# Shaping a minibinder against phage regulatory protein CII

The target is phage regulatory protein CII (CP76) from Oceanospirillaceae, possibly a single domain of it.

Target sequence: MKKRHTDHGGILSPLMACYHAAHDYPGGLPVLASLLNKPLGTLQKKLNPNVDTHLLTLEEAAHILRITKDARILDALGAEGDAVWFRPDEVPTAPADLDVLSSSTCLMSRSVAVIEELEDALADGKIDAEERARLNERFMRLNQAAQHVSETARQFEE

Starting binder: MSPRERLEKIARRIEKLFEDIAKNSDSLSKESVKELVEAFDELVDAIESLVDFVIESDGDYSEARDEVFDLLNEIDDLLAKIKRIVNESN

The predicted pose of the binder on its target:
């Protein structure tokens, strides 16, 4: 595990993100195992954090991401690299000045969420692990919104 | 005013800016959009500095009071700048 500043509480580990993505997929793990062309029992063991005889490979995690599109996997990997993600296909295609303004309201809403968490943390004079985790997650969402605004503005230029 | 009280006021100003941005979405020039994005980047950086401070100090700002207030003042100035950009884009 990396240093404290990379602890983005509320964000799952990469293995746990894949576990939940697979189990939440429509039809559950049996359907996902079929799509991956893997035996169900093998996939169950690879996704079980208490099993050390079977390990999920990077290629398998990427394949789960491709099938499920589960953002929790992207969150987990981004947290490991001190980075945030965005999806180009989710950038609005409406006139660029309107898209920038609509994504600005999301940015401001995410800013309020962080400010309110800061208010709570400073009111107590001490923050616990849960408060720290919430603060980190809300700030990650603010960074995602900021990246979305910047990407939308770039498209406005051409 | 305490940092907590300042933050409560800042949150309310940001909520008011939501309304201003929504009302003026049709009238922003290309130059105003560029200025706005730059101001947003600065705002996010200032908020990050507060988050980092709070995490590093476990919320006890007693030894860094001036630093906290400097950041709060910077945020206030950035919100005023954003409001001007949004309202002067006509």
């Amino acid at each position: 595990m990396k240093k404290r500043h990379t602890d983005h509480g509320g964000i799952l580990s990469p293995l746990m993100a894949c576990y939940h993505a697979a189990h939440d997929y429509p039809g559950g793990l049996p359907v996902l195992a079929s799509l991956l062309n893997k035996p169900l029992g093998t996939l169950q063991k690879k996704l079980n954090p208490n099993v050390d005889t079977h390990l999920l490979t990077l290629e398998e995690a990427a394949h789960i991401l491709r099938i499920t599109k589960d953002a929790r996997i992207l969150d987990a990997l981004g947290a490991e690299g001190d980075a945030v993600w965005f999806r180009p296909d989710e950038v609005p295609t409406a006139p660029a000045d309107l898209d920038v303004l609509s994504s600005s309201t999301c940015l401001m809403s995410r800013s309020v969420a962080v400010i309110e968490e800061l208010e709570d943390a400073l009111a107590d004079g001490k923050i616990d692990a849960e408060e720290r985790a919430r603060l980190n997650e809300r700030f990650m969402r603010l960074n995602q919104a900021a990246q979305h605004v910047s990407e939308t503005a770039r498209q406005f230029e051409e | 005013m305490s940092p907590r009280e300042r933050l409560e006021k800042i949150a309310r100003r940001i909520e008011k800016l939501f309304e201003d941005i929504a009302k003026n979405s049709d009238s922003l020039s290309k130059e105003s959009v560029k200025e706005l994005v730059e101001a947003f980047d600065e705002l996010v950086d200032a908020i990050e500095s507060l988050v980092d401070f709070v995490i590093e100090s476990d919320g006890d700002y007693s030894e860094a009071r001036d630093e906290v207030f400097d950041l709060l003042n910077e945020i206030d100035d950035l919100l005023a700048k954003i409001k001007r950009i949004v309202n002067e884009s006509n």

The starting design, a 90-residue minibinder, lays two helices against a mostly helical, hydrophobic stretch of the target. Binder helix 1 runs along target Leu101, Met108, Ile115 and Glu119, while helix 2 reaches from target Phe156 past Phe139 to Leu135. In the following loop, binder Asp58 pairs with target Arg132.

Every structure and binding outcome here is computed, and none is measured. Each design makes substitutions in the parent, the best binder so far, and is compared with it.

## 1. What do I14L, S25Y and V37R do to the binder's predicted affinity?

They lower it sharply. In the parent, Ile14 rests against target Met108 and Val112, Ser25 meets target Leu101, and Val37 grazes target Val100 and Val149. The variant has no reliable placement. Arginine may suit that nonpolar patch poorly, but any of the substitutions could be responsible.

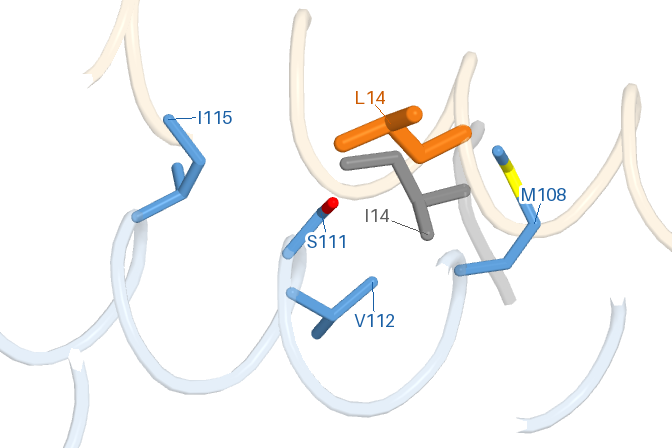
I14L beside target Met108, Ser111, Val112 and Ile115, with the old side chain gray, the new one orange and target residues blue. Dashes in these pictures mark polar contacts in a single prediction; only those that persist from model to model count as bonds in the text.

## 2. Where does the I14V, D26S and D58E design land relative to the parent?

Below it in predicted binding, with its position on the target uncertain. Valine shrinks the side chain facing target Met108, serine removes a loop charge near target Asp97, and glutamate lengthens the partner of target Arg132. Their effects cannot be separated.

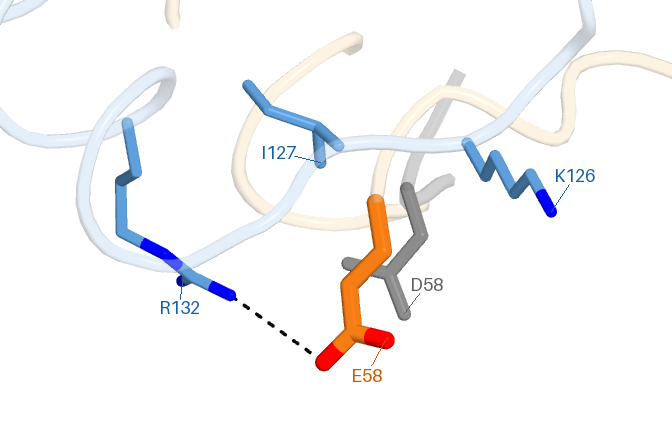
D58E with target Lys126, Ile127 and Arg132.

## 3. Could V44A cost the binder some of its grip?

Yes, the predicted grip loosens greatly. Val44, in helix 2, nestles against target Phe139 and Leu142. Alanine probably leaves that hydrophobic space underfilled, although no dependable complex emerges to confirm this.

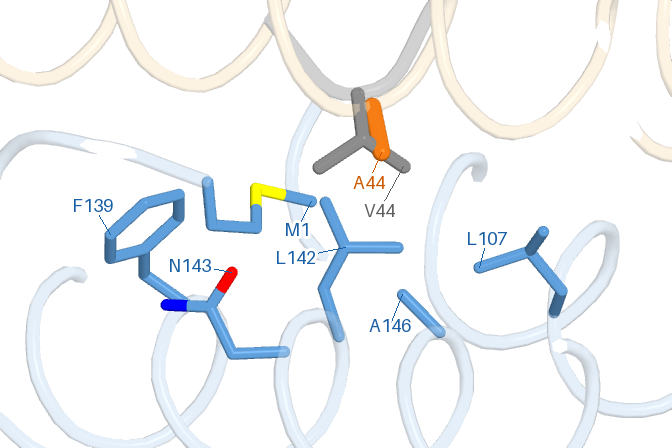
V44A among target Leu107, Phe139, Leu142 and Ala146.

## 4. What do R12Y, F40D and E48P do to predicted affinity?

They reduce it, and the docking becomes doubtful. The parent's Arg12 forms a salt bridge with target Glu116, Phe40 covers target Leu107 and Met108, and Glu48 touches target Phe139. Losing the bridge, burying an aspartate or putting proline inside helix 2 could each hurt.

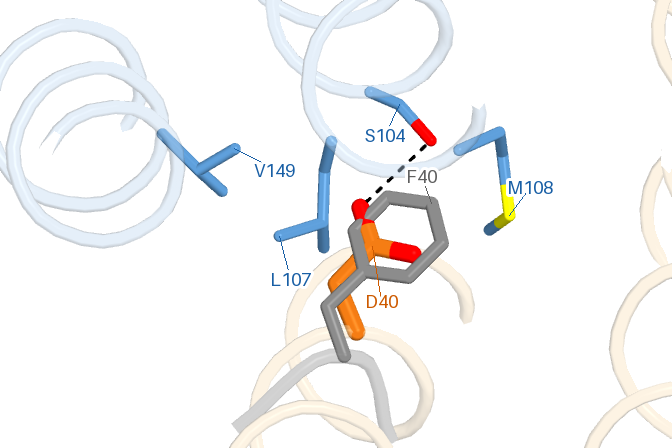
F40D with target Ser104, Leu107, Met108 and Val149.

## 5. Where does V44M stand against the parent?

Lower in modelled binding, without a settled position. Methionine is hydrophobic like valine, but longer and more flexible. Since alanine also loses, the space beside target Phe139 and Leu142 seems to select for size and shape.

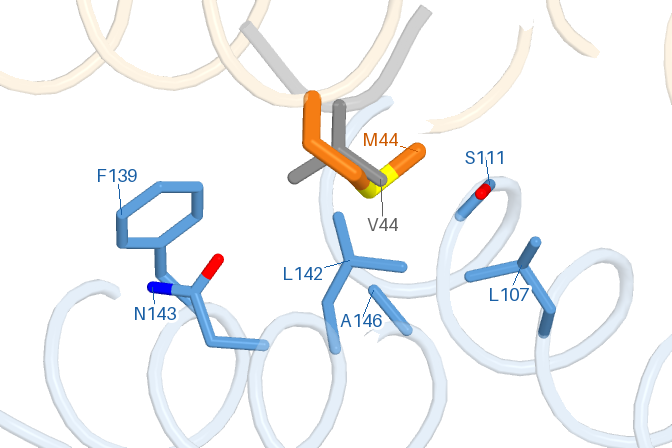
V44M among target Leu107, Ser111, Phe139 and Leu142.

## 6. Could I10F weaken the binder's hold?

Yes, the expected hold slackens. Ile10, in helix 1, lies against target Ile115. A rigid aromatic ring may crowd that spot, but the variant's placement is too uncertain to tell.

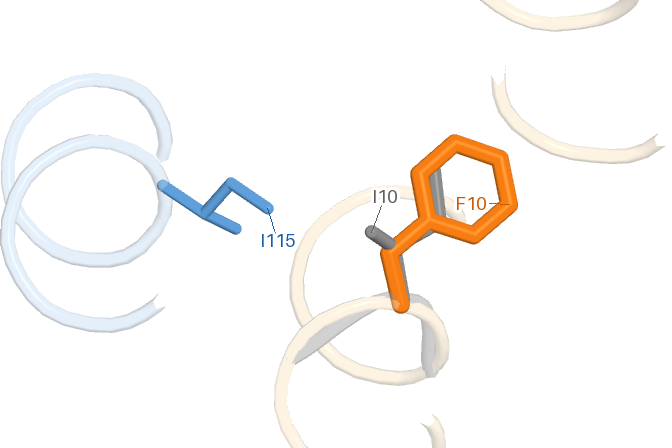
I10F next to target Ile115.

## 7. What does E48Q do to predicted affinity?

Nothing meaningful, and the parent stays. Glutamine leans on target Phe139 just as glutamate does, which suggests that this helix 2 contact does not need the negative charge.

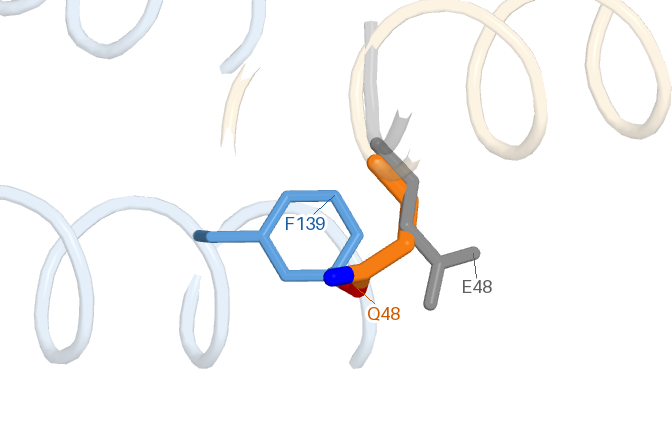
E48Q next to target Phe139.

## 8. Where does L36G land relative to the parent?

Beneath it in computed binding, with no trustworthy arrangement on the target. Leu36 only brushes target Leu101 and Ser104, so its contacts explain little. Glycine may instead destabilize helix 2 or the binder's core.

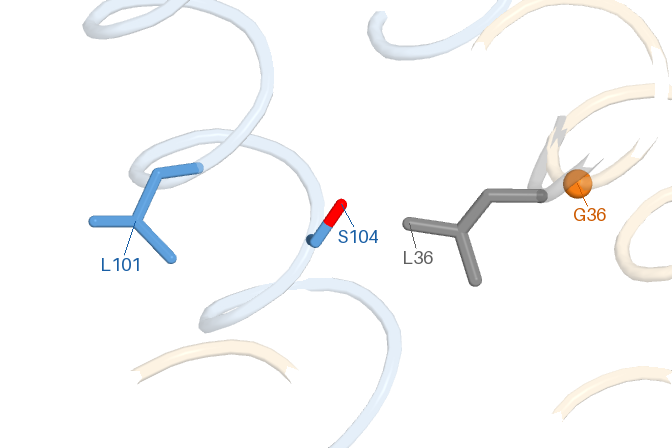
L36G near target Leu101 and Ser104.

## 9. Could F40Y cost the binder some grip?

No, the predicted grip tightens, and F40Y carries forward. Tyrosine keeps the ring's contacts with target Ser104, Leu107 and Met108, adds a hydrogen bond to Ser104 and reaches target Val149. A hydroxyl-bearing ring appears to suit this nonpolar patch with its polar edge, even though binder Leu17, Ile21 and Leu28 each give up some contact.

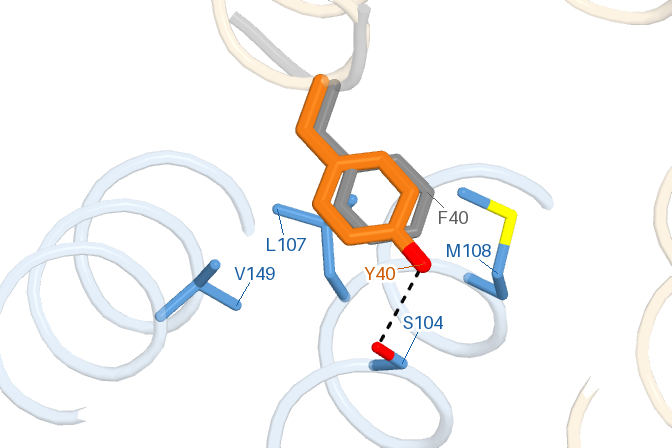
F40Y with target Ser104, Leu107, Met108 and Val149.

## 10. What do I14Y, V54I and I55R do to expected affinity?

They cut it steeply, leaving no credible complex. Tyrosine adds bulk where Ile14 meets target Met108 and Val112. In helix 2, isoleucine enlarges the side chain facing target Leu118 and Leu122, and arginine brings charge toward target Leu135. No single cause is isolated.

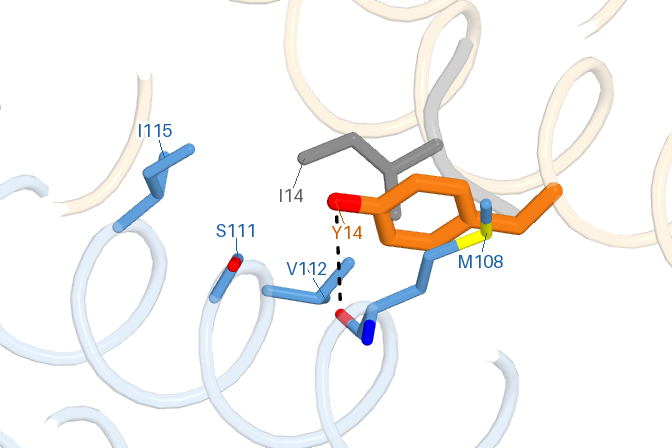
I14Y beside target Met108, Ser111, Val112 and Ile115.

## 11. Where does D26G stand against the parent?

Above it in predicted binding, so it becomes the new parent. Asp26 has no consistent target contact, and glycine only skims target Asp97 and Leu101. Binder Glu8, Ile14 and Glu15 gain contacts with target Glu119, Ser111 and Val112 respectively, while binder Ser25 and Val33 lose some. A freer loop may let helix 1 settle differently.

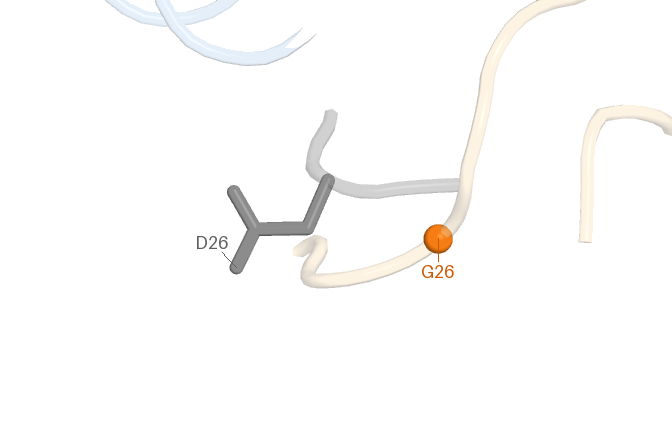
D26G, with no target residue near enough to be drawn.

## 12. Could I21A, A22G and D60S loosen the binder's hold?

Yes, the modelled hold weakens greatly. Ile21 spans target Leu101, Ser104, Thr105 and Met108, whereas alanine makes no lasting contact. Gly22 loses a faint touch on target Thr105, and Ser60 grazes target Gly125 as aspartate does. Contacts earlier in helix 1 also fade. Losing Ile21 is a plausible cause, but it is not tested alone.

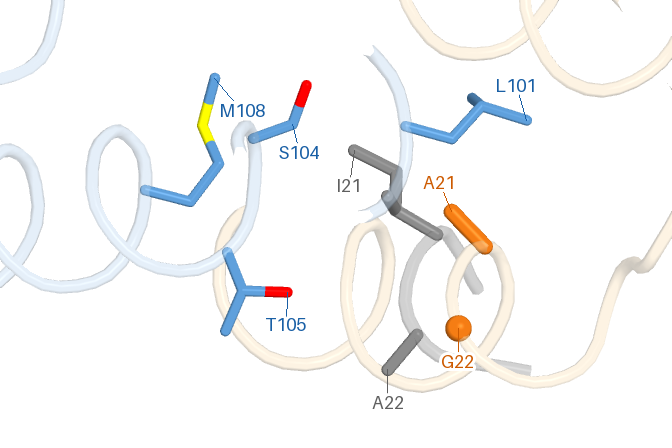
I21A and A22G with target Leu101, Ser104, Thr105 and Met108.

## 13. What does G26S do to predicted affinity?

It lowers it. Serine still skims target Asp97, and binder Ser25 regains target Leu101, but helix 1 loses contacts through Ile14, Glu15 and Leu17. Because uncharged serine also trails glycine, backbone freedom explains this position better than removal of aspartate's charge alone, though that remains an inference.

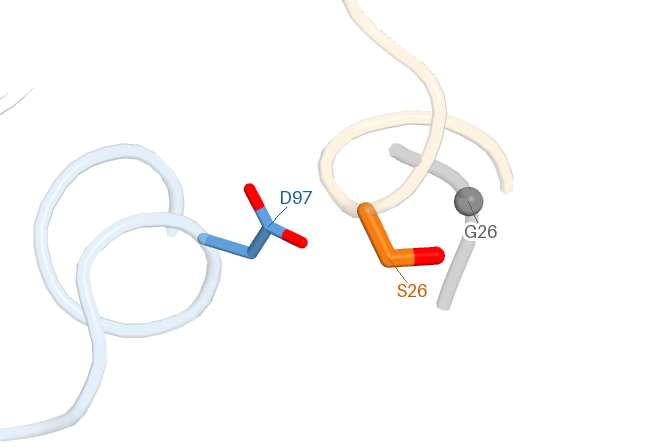
G26S near target Asp97.

## 14. Where does D58W land relative to the parent?

Far below it in computed binding, with no convincing placement. Asp58 shares a backbone hydrogen bond with target Ile127 and a salt bridge with target Arg132. Tryptophan cannot form that bridge, and its bulk may disturb the loop pairing too.

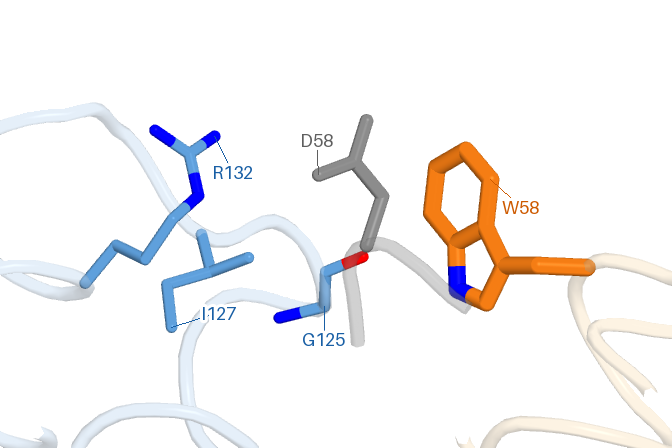
D58W laid onto the parent's pose, with target Gly125, Ile127 and Arg132.

## 15. Could E8K, L17I and S27G cost the binder some grip?

No, the predicted grip strengthens, and all three carry forward. Lys8 turns a like-charge approach to target Glu119 into a salt bridge. Ile17 keeps leucine's contact with target Met108, and Gly27 hydrogen-bonds through its backbone to target Asp97, which Ser27 also bonds. Binder Val33 regains target Val100, while binder Arg12 loses its bridge to target Glu116. The charge reversal is an appealing explanation, but the credit belongs to the set.

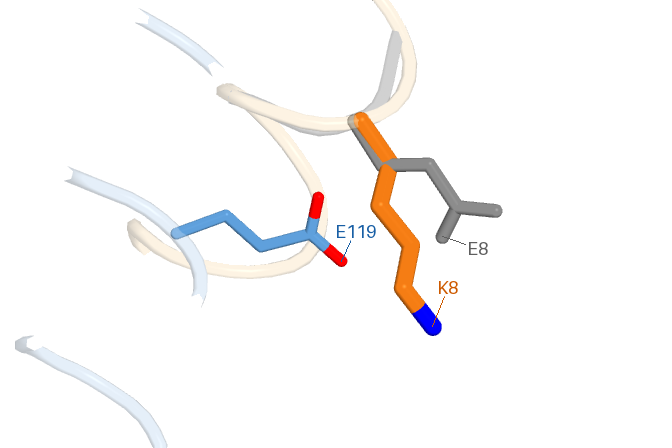
E8K next to target Glu119.

## 16. What do L7H, V33L and L50M do to expected affinity?

They lower it heavily, and the binder's position is unresolved. In the parent, Leu7 fits against target Ile115, Leu118 and Glu119, Val33 against target Val100, Ala153 and Phe156, and Leu50 against target Leu118. Polar histidine or either reshaped hydrophobic side chain could spoil the fit.

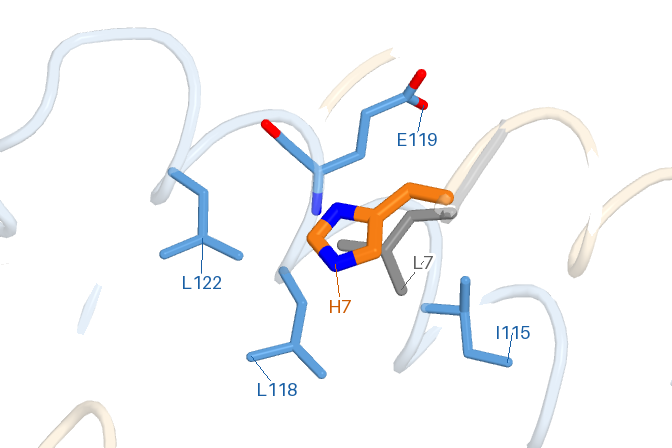
L7H among target Ile115, Leu118, Glu119 and Leu122.

## What does this target want from a binder?

Design 15 is the best overall, carrying E8K, L17I, D26G, S27G and F40Y. It is predicted to bind far better than the start, with a confidently modelled interface.

Final binder: MSPRERLKKIARRIEKIFEDIAKNSGGLSKESVKELVEAYDELVDAIESLVDFVIESDGDYSEARDEVFDLLNEIDDLLAKIKRIVNESN

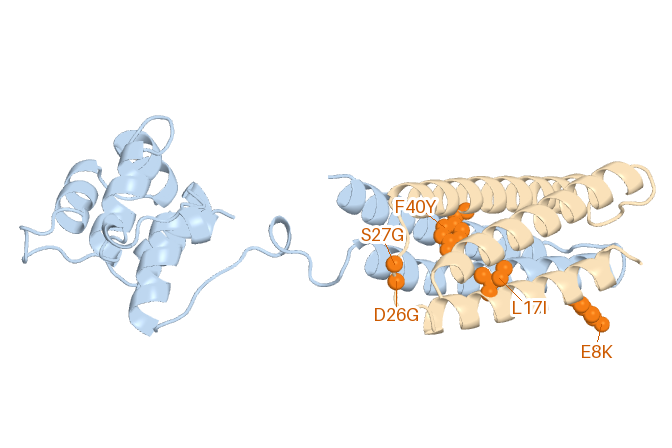
The final complex, with the target pale blue, the binder pale orange and side chains that differ from the start as orange spheres.

The predictions favor closely fitted aliphatic side chains along both binder helices. Leu7, Ile10, Ile14, Ile17 and Ile21 follow the target from Leu118 back to Leu101, while Val44, Ile47, Leu50, Val51 and Val54 cover the patch around target Leu118 and Phe139. Of these, only positions 10 and 44 are changed alone, and both prefer their original residues.

They also favor tyrosine at binder position 40 to bond with target Ser104, glycine in the loop at 26, and aspartate at 58 opposite target Arg132. Lysine at 8 complements target Glu119, though its support comes from a combined design. Position 48 accepts glutamate or glutamine.

The predictions argue against shrinking or lengthening binder Val44, putting a ring at 10, placing glycine at 36 within helix 2, and exchanging Asp58 for a bulky uncharged side chain.